# Fitting a helical minibinder to a tyrosine-centred patch on a DUF2057 domain

The difficulty with this site is that it is greasy and charged at once. A tyrosine sits on a short helix among small nonpolar residues, with a glutamate and an arginine on the same helix and more acids in the loops nearby. A binder has to cover the nonpolar part without burying a charge or setting like charges against each other.

The target is the DUF2057 domain-containing protein from *Alginatibacterium sediminis*, and the binder is an 80-residue minibinder. Everything below, structures and binding effects alike, is a computed estimate that only experiments could confirm.

Target sequence: MMNTTTTLLTAAALFGAFTVNAATINTGPGVIVSAIDGVNTTLETRHSTQLNPGTYELAVRYGIQDHSSNDASYFHSERQIITVNVQDSDLTVSVPSYYADPEVAAYHFARSPQIIVK

Starting binder sequence: SKKEIEFERLKKEAFDLMDKLMVAKVERGIREGHSKEEIRKDIAKSLHNFLKIVQKARETKDLNLMRKLIKLVKKLIKQQ

A model of the two together, with the target as the first chain:
């Protein structure tokens, strides 16, 4: 015999066991996610979003923005489409570190795009 | 497409030349007694300008702009 309190606790535990924990998807320096599964979005550099486990296609760009708000010298790389398998642990979408200057990182990305998901 | 293939060929050539220009700029900066920071800023400015032209050429599918960029980078290498 299960009373109402025991039934509610059992259901909550079962519901909790079936609930899927969203994972945090982070962007590294200079990395911008402009679309997820073809749906336009903007996950800015050094930002986070939550995704349920699943397989996603991310449109990723590398971008430089000058610190001066009046400088129109922005660079955004061509979009790269990557497939990401989101499980139950957090992920970071980044580019290899080229150290020092963002222009150097942008140059290397434009020459040979490499995206790290870990 | 054949236009995309030619663009990628020109892009590879432009980037290979830009690598040479960066080396040449470092060597010139050392010869002229510039600080490491001054040399880095000069290189960063050159990379910024280079990337903007490549981006514009890609967006407009302008192969002639890429050819002009290649000529410009070759000239800049010689001027170091």
């Amino acid at each position: 015999m299960m009373n109402t309190t025991t039934t509610l606790l059992t259901a909550a535990a079962l519901f909790g066991a079936f609930t899927v924990n969203a994972a945090t998807i982070n962007t590294g320096p200079g990395v911008i996610v402009s679309a997820i599964d073809g749906v336009n979005t903007t996950l800015e550099t050094r930002h986070s979003t939550q995704l349920n486990p699943g397989t996603y296609e991310l449109a990723v760009r590398y971008g430089i923005q000058d610190h001066s708000s009046n400088d129109a010298s922005y660079f955004h790389s061509e979009r790269q489409i990557i497939t990401v398998n989101v499980q139950d642990s957090d992920l970071t979408v980044s580019v290899p570190s080229y150290y020092a200057d963002p222009e150097v990182a942008a140059y290397h990305f434009a020459r040979s795009p490499q995206i790290i998901v870990k | 497409s054949k236009k995309e293939i030619e663009f990628e060929r020109l892009k590879k050539e432009a980037f290979d030349l830009m690598d040479k220009l960066m080396v040449a700029k470092v060597e010139r900066g050392i010869r002229e007694g510039h600080s490491k920071e001054e040399i880095r800023k000069d290189i960063a400015k050159s990379l910024h300008n280079f990337l903007k032209i490549v981006q514009k050429a890609r967006e407009t599918k302008d192969l002639n702009l890429m050819r002009k960029l290649i000529k410009l980078v070759k000239k800049l290498i010689k001027q170091q």

## The site and the starting contacts

The target's helical stretch supplied Glu103, Val104, Ala106, Tyr107, Ala110 and Arg111. Phe75 came from a neighbouring strand, and Asp66, Ser73 and Glu78 from loops. Two binder helices covered this surface. On helix 1, Phe15, Met18 and Met22 lay against Tyr107, while Asp16 and Asp19 formed salt bridges with Arg111. On helix 2, Leu47, Phe50 and Leu51 also met Tyr107, and Arg58 paired with Glu78.

## Lys11, Asp19 and the helix 2 side of Tyr107

The first step, K11H + F50D, was worth a look because it was predicted to impair binding to the target. In the starting design, the side chain of Lys11 on helix 1 hydrogen-bonded to the backbone of the target's Ala110, and Phe50 on helix 2 lay against Tyr107. Neither replacement kept a steady contact, and the salt bridge from the binder's Asp19 to Arg111 also went. Charged aspartate is probably a poor substitute for a phenylalanine ring beside Tyr107, though the pair can't be separated. The starting design remained the running best.

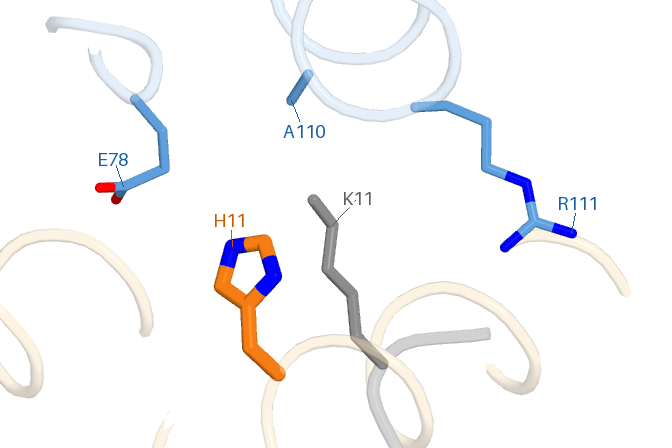
Close-up of K11H, with the old side chain in gray, the new one in orange and the target's Glu78, Ala110 and Arg111 in blue. Dashes in these pictures mark polar contacts in a single prediction; the text goes by what most predictions agree on, which may be fewer bonds.

The next step, F50N + L51E, was a large loss for binding, by prediction. Both positions are on helix 2. Phe50 had covered the target's Tyr107, and Leu51 had touched Phe75, Ala106 and Tyr107. With the substitutions in place, the model found no arrangement it could trust, so there are no new contacts to interpret. A likely reason is that two polar side chains replaced two nonpolar ones on a nonpolar surface. Neither was carried forward.

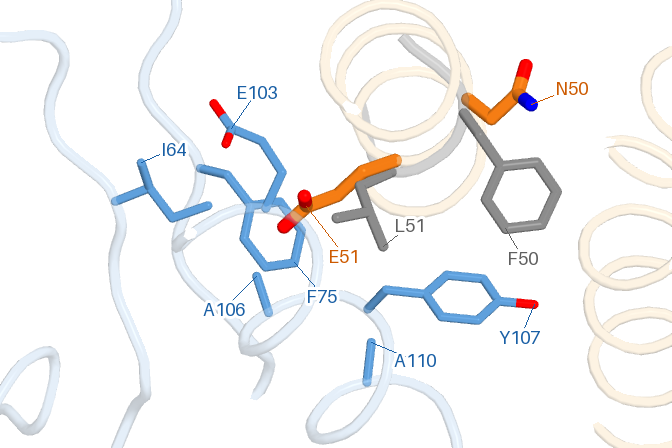
Close-up of F50N and L51E, laid onto the earlier design's pose, with the target's Phe75, Ala106 and Tyr107 among the residues drawn.

Were the binder to take on D19K, the predicted result would be a large loss of binding. Asp19, on helix 1, had hydrogen-bonded to the target's Tyr107 and formed a salt bridge with Arg111. The lysine version gave no reliable docked structure. Here a single substitution carried the whole effect, and the inference is simple: lysine puts a positive charge where a negative one had been paired with arginine. The running best was unchanged.

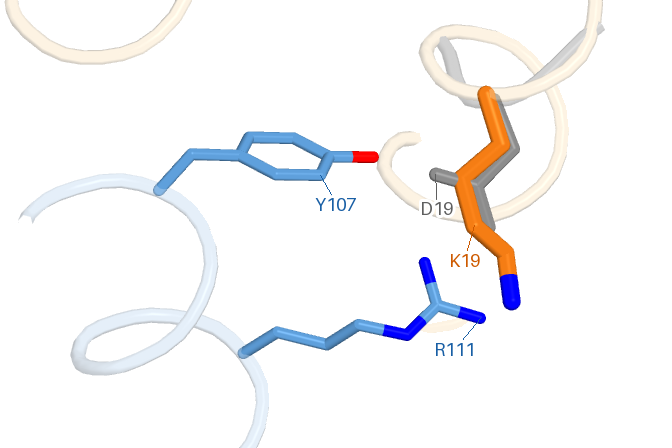
Close-up of D19K, laid onto the earlier design's pose, with the target's Tyr107 and Arg111.

## Phe15, Arg58, Lys11 and Leu51

F15S + R58L came next, and was worth a look because it was expected to impair binding to the target. Phe15 on helix 1 had packed against the target's Tyr107, Ala110 and Arg111. Ser15 kept the hydrogen bonds made by the binder's own backbone to Tyr107 and Arg111, but its side chain reached only Arg111. On helix 2, Leu58 lost Arg58's salt bridge with Glu78. New contacts from Ala44 to Asp101 and from Leu51 to Glu103 didn't make up for this. Serine is probably too small to replace phenylalanine's nonpolar cover, but the two effects remain mixed. The step was dropped.

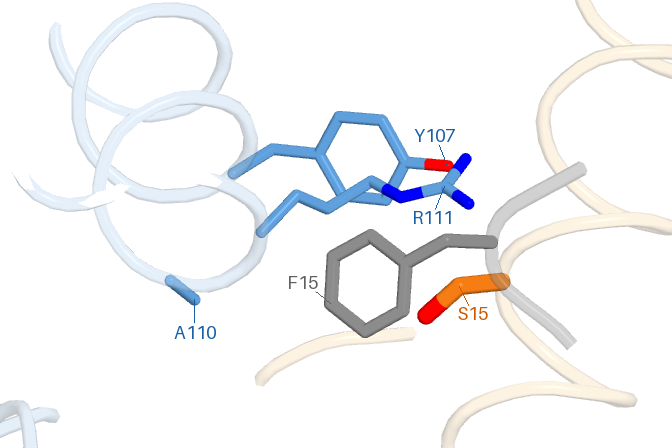
Close-up of F15S, with the target's Tyr107, Ala110 and Arg111.

K11Q + L51H was a large loss for binding in the predictions. Before it, Lys11 had held the backbone of the target's Ala110 through its side chain, and Leu51 had sat against Phe75, Ala106 and Tyr107. Afterwards the modelled complex was too uncertain to read. Histidine is more polar than leucine, which may suit these nonpolar neighbours less well, but the glutamine could have contributed too. The starting design still stood.

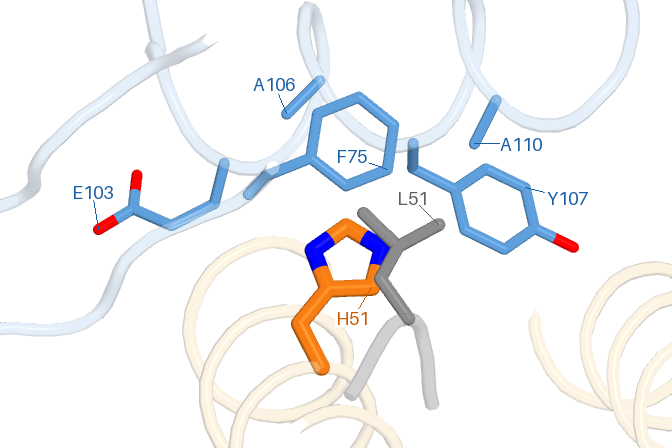
Close-up of L51H, with the target's Phe75, Ala106 and Tyr107 among the residues drawn.

Were the binder to take on K11E + L51Y, the computed result would again be a large loss of binding. The starting contacts were those of the previous step, and once more no dependable structure replaced them. Tyrosine is much bulkier than leucine, so crowding at position 51 is a fair guess. The change from lysine to glutamate at position 11 is tangled up with it, and neither substitution was kept.

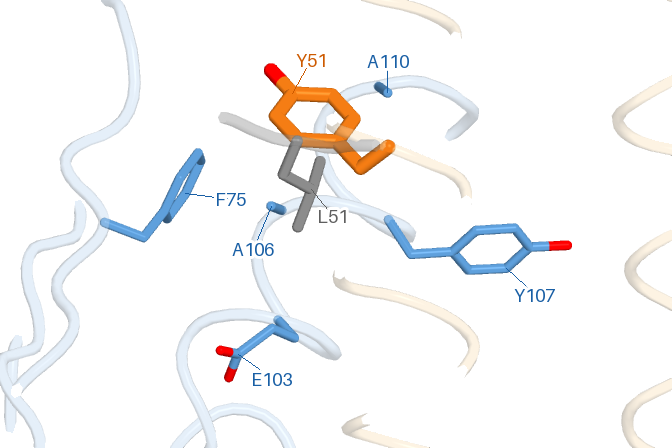
Close-up of L51Y, with the target's Phe75, Ala106 and Tyr107 among the residues drawn.

## Met18, Leu51 and Phe15

M18W was worth a look because, on its own, it was predicted to impair binding to the target severely. Met18 is on helix 1 and had packed against the target's Tyr107. With tryptophan there, the model no longer placed the binder with any confidence. Two aromatic rings might have been expected to get along, but tryptophan is far larger than methionine, and the likeliest explanation is lack of room. The running best kept its methionine.

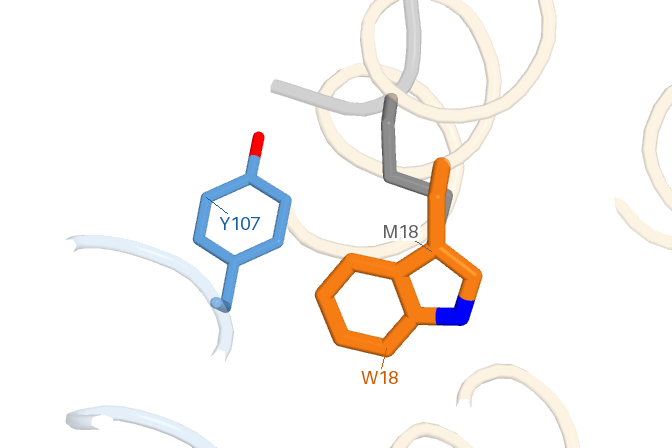
Close-up of M18W, with the target's Tyr107.

L51A was a gain for binding, as predicted, and it became the new running best. Ala51 on helix 2 still touched the target's Phe75 and Ala106 but gave up Tyr107. The binder's placement shifted as well. Lys11 now hydrogen-bonded to the backbone of Arg111, Arg40 formed a salt bridge with Glu103, and His48 reached Ile64. In exchange, Phe15's backbone hydrogen bond to Tyr107, Leu47's contact with Glu103 and Arg58's packing on Glu78 were lost. A small side chain may simply fit better here than a larger one. All later steps started from this version until another replaced it.

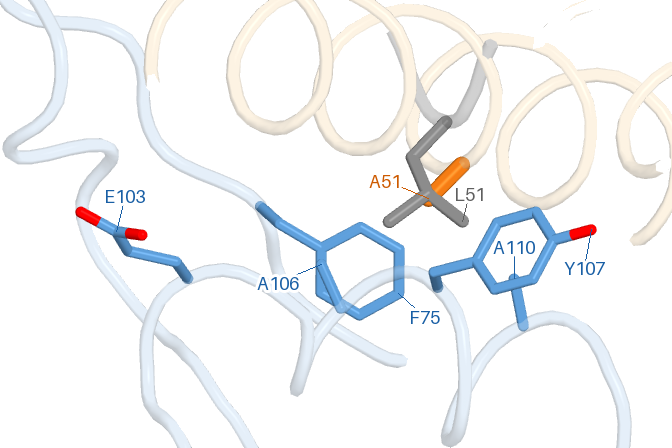
Close-up of L51A, with the target's Phe75, Glu103, Ala106, Tyr107 and Ala110.

Were the binder to take on F15W + M18V, the expected result would be a large loss of binding. In the running best, Phe15 packed on the target's Tyr107, Ala110 and Arg111, and Met18 on Tyr107. The modelled variant offered no trustworthy contacts in their place. One side chain grew and the other shrank, so a plausible reading is that the pair no longer matched the surface around Tyr107. The step doesn't say which substitution mattered more, and the L51A design stayed in place.

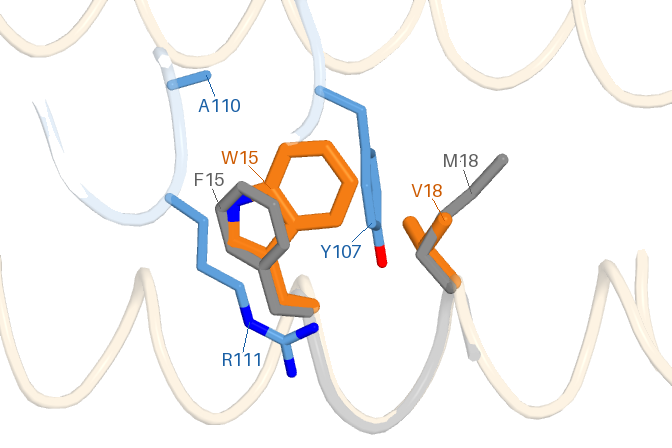
Close-up of F15W and M18V, laid onto the earlier design's pose, with the target's Tyr107, Ala110 and Arg111.

## Phe50, Leu47 and the far end of helix 2

F50M was worth a look because it tested position 50 alone, and it was predicted to impair binding to the target. Met50 still packed against the target's Tyr107, as Phe50 had. Around it, His48 exchanged Ile64 for Glu103, Lys52 lost a hydrogen bond to Ser73, and Val54 lost Ala110. Methionine is nonpolar but has no ring, so an aromatic partner for Tyr107 seems to be favored here. Phe50 was retained.

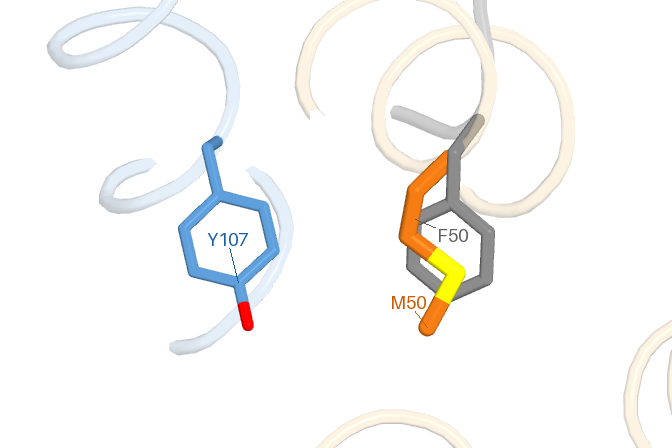
Close-up of F50M, with the target's Tyr107.

L47N + Q55H was a large loss for binding, according to the model. Both residues are on helix 2, where Leu47 had packed on the target's Val104 and Tyr107, and Gln55 on Phe75. No convincing complex came back. Asparagine offers a polar amide where leucine had offered nonpolar surface, which probably hurt, but histidine at position 55 was never examined separately. The running best didn't change.

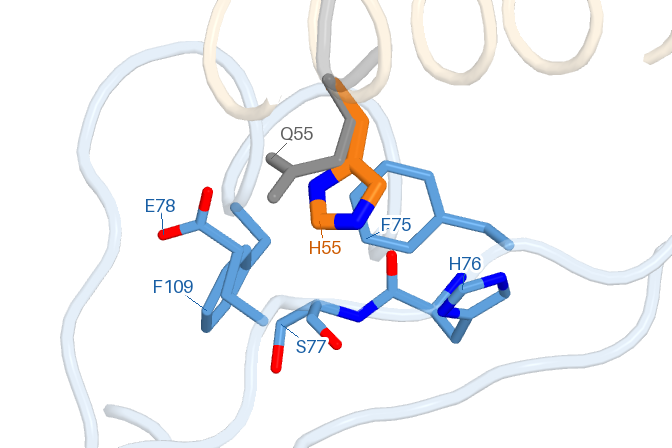
Close-up of Q55H, laid onto the earlier design's pose, with the target's Phe75, His76 and Glu78 among the residues drawn.

Were the binder to take on R58M + E59Y, the predicted result would be a loss of binding. Near the end of helix 2, Arg58's side chain had hydrogen-bonded to the backbone of the target's Ala110, whereas Met58 made only faint contact with Ala110 and Pro113. Glu59 had bonded to the backbone of Glu78 despite the like charge beside it. Tyr59 bonded instead to the backbone of His76 and still packed on Glu78. Lys11 and Gln55 gained hydrogen bonds to the target's backbone, but Arg40 lost its salt bridge with Glu103, and His48 lost Ile64 and Phe75. Methionine's inability to replace arginine's hydrogen bond may explain part of this. The pair was set aside.

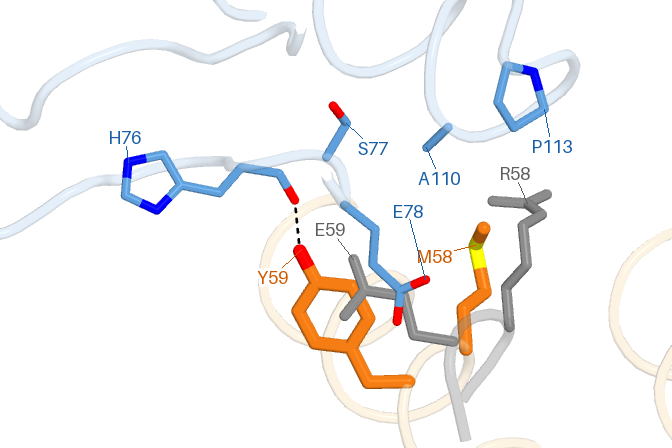
Close-up of R58M and E59Y, with the target's His76, Ser77, Glu78, Ala110 and Pro113.

L47I was worth a look as a very conservative substitution, and it was predicted to impair binding to the target by a large margin. Leu47 had packed on the target's Val104 and Tyr107, but the isoleucine version gave no complex firm enough to interpret. The two side chains are equally greasy and equal in size, so shape is the remaining suspect: isoleucine branches right beside the backbone, which helices tolerate less well. Leucine stayed.

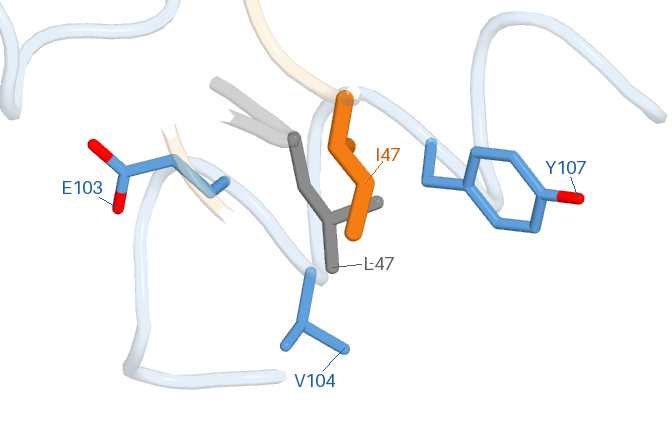
Close-up of L47I, with the target's Glu103, Val104 and Tyr107.

R58M, now without E59Y, was a large loss for binding, again by prediction. Met58 made the same faint contact with the target's Ala110 and Pro113, and the hydrogen bond to Ala110's backbone was gone. Lys11 picked up packing on Arg111, while Arg40 lost Glu103 and His48 lost Ile64 and Asp66. This isolates the cost of losing arginine, most likely through that missing hydrogen bond. Because the loss was larger than with Tyr59 present, the tyrosine may have offset some of the damage. Arg58 was kept.

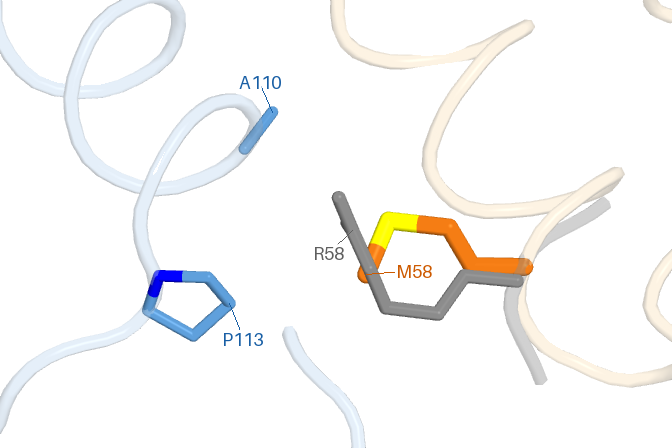
Close-up of R58M, with the target's Ala110 and Pro113.

## His48, Glu59 and positions away from the target

Were the binder to take on H48M + E59K, the predicted result would be an improvement in binding, and this pair became the new running best. On helix 2, His48 had touched the target's Ile64, Asp66 and Phe75 and hydrogen-bonded to the backbone of Ser73. Met48 packed on Asp66, Glu103 and Ala106 instead. Lys59 gave up Glu59's hydrogen bond to the backbone of Glu78 but still packed on that residue. Lys52, itself unchanged, gained a salt bridge with Asp66, while Arg40 lost the one with Glu103. Removing a negative charge from beside Glu78 probably helped, though the step can't divide the credit between its two substitutions.

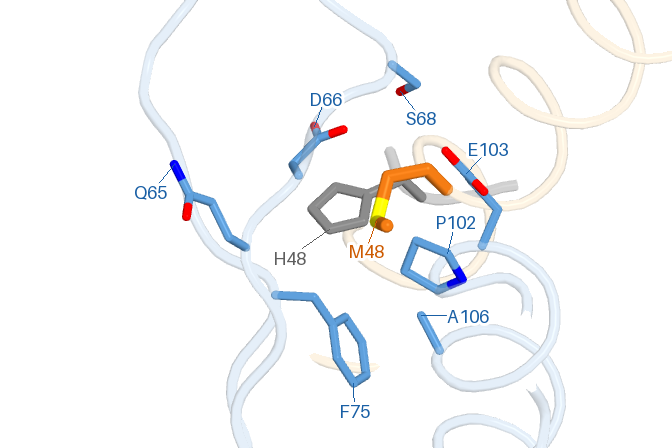
Close-up of H48M, with the target's Asp66, Phe75, Glu103 and Ala106 among the residues drawn.

L47I + K61T was worth a look because it brought isoleucine back in the improved design, where it was still predicted to impair binding to the target. Ile47 kept Leu47's contacts with the target's Glu103 and Tyr107 and even added Val104. Position 61, in a loop, had no steady contact before or after. The contacts therefore don't explain the loss. Isoleucine's poorer fit to a helix remains possible, as does an effect of K61T. Neither substitution was adopted.

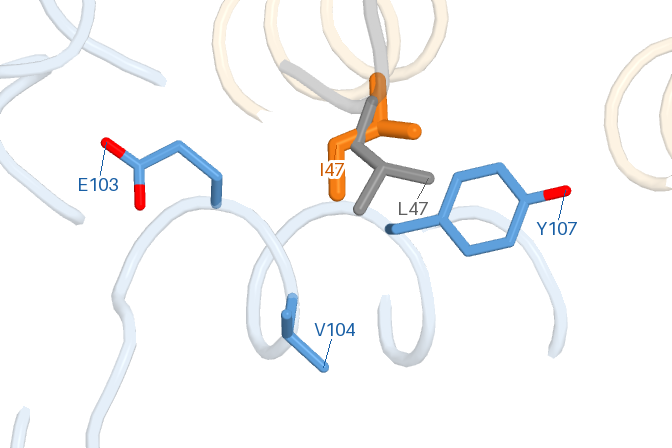
Close-up of L47I in the later design, with the target's Glu103, Val104 and Tyr107.

I5A was binding-neutral, or close to it, in the predictions. Ile5 is on helix 1 and had no steady contact with the target, and neither did Ala5. With nothing at the interface altered, little change is what one would expect. The substitution wasn't carried forward.

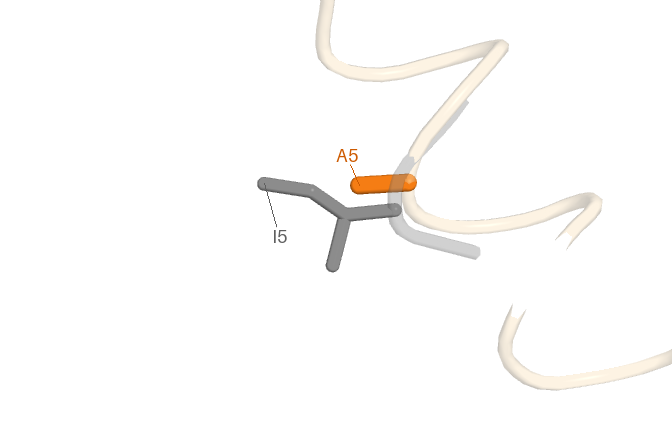
Close-up of I5A, where no target residue is close enough to be drawn.

That was the last step. The best design overall was therefore the one carrying L51A, H48M and E59K, with predicted binding far better than the starting design's.

Final binder sequence: SKKEIEFERLKKEAFDLMDKLMVAKVERGIREGHSKEEIRKDIAKSLMNFAKIVQKARKTKDLNLMRKLIKLVKKLIKQQ

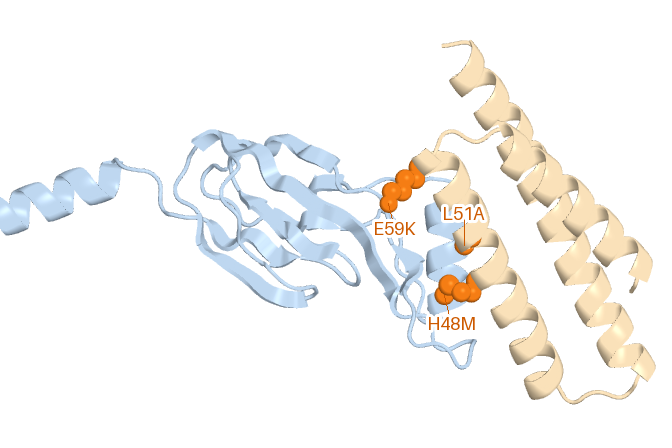
The whole final complex, with the target in pale blue, the binder in pale orange and the side chains that differ from the start as orange spheres.

## What this target wants from a binder

The predictions favor a nonpolar cover over the target's Tyr107, built from Phe15, Met18, Met22, Leu47 and Phe50. Position 50 appears to want an aromatic ring, since methionine alone was worse there. Position 47 favors leucine, with isoleucine losing both alone and in company. Tryptophan looks too big for position 18. At position 15, serine and tryptophan both lost, but only alongside other substitutions. Met22 was never varied.

Next to Tyr107, the target's Arg111 calls for acids. Asp19 should stay negative, and Asp16 makes a similar salt bridge, though it was never tested. At position 51, small is favored: alanine gained, while glutamate, histidine and tyrosine all came with losing pairs.

Toward the end of helix 2, Arg58 is worth keeping for its hydrogen bond to the backbone of Ala110. Near the acids Asp66 and Glu78, positive side chains such as Lys52 and Lys59 make sense, and methionine at position 48 is compatible with that, although H48M and E59K were only tested together. Lys11 is best left alone until its replacements have been tried singly. What to avoid is polar or charged residues against the nonpolar patch, extra bulk where space seems short, and acids facing Glu78.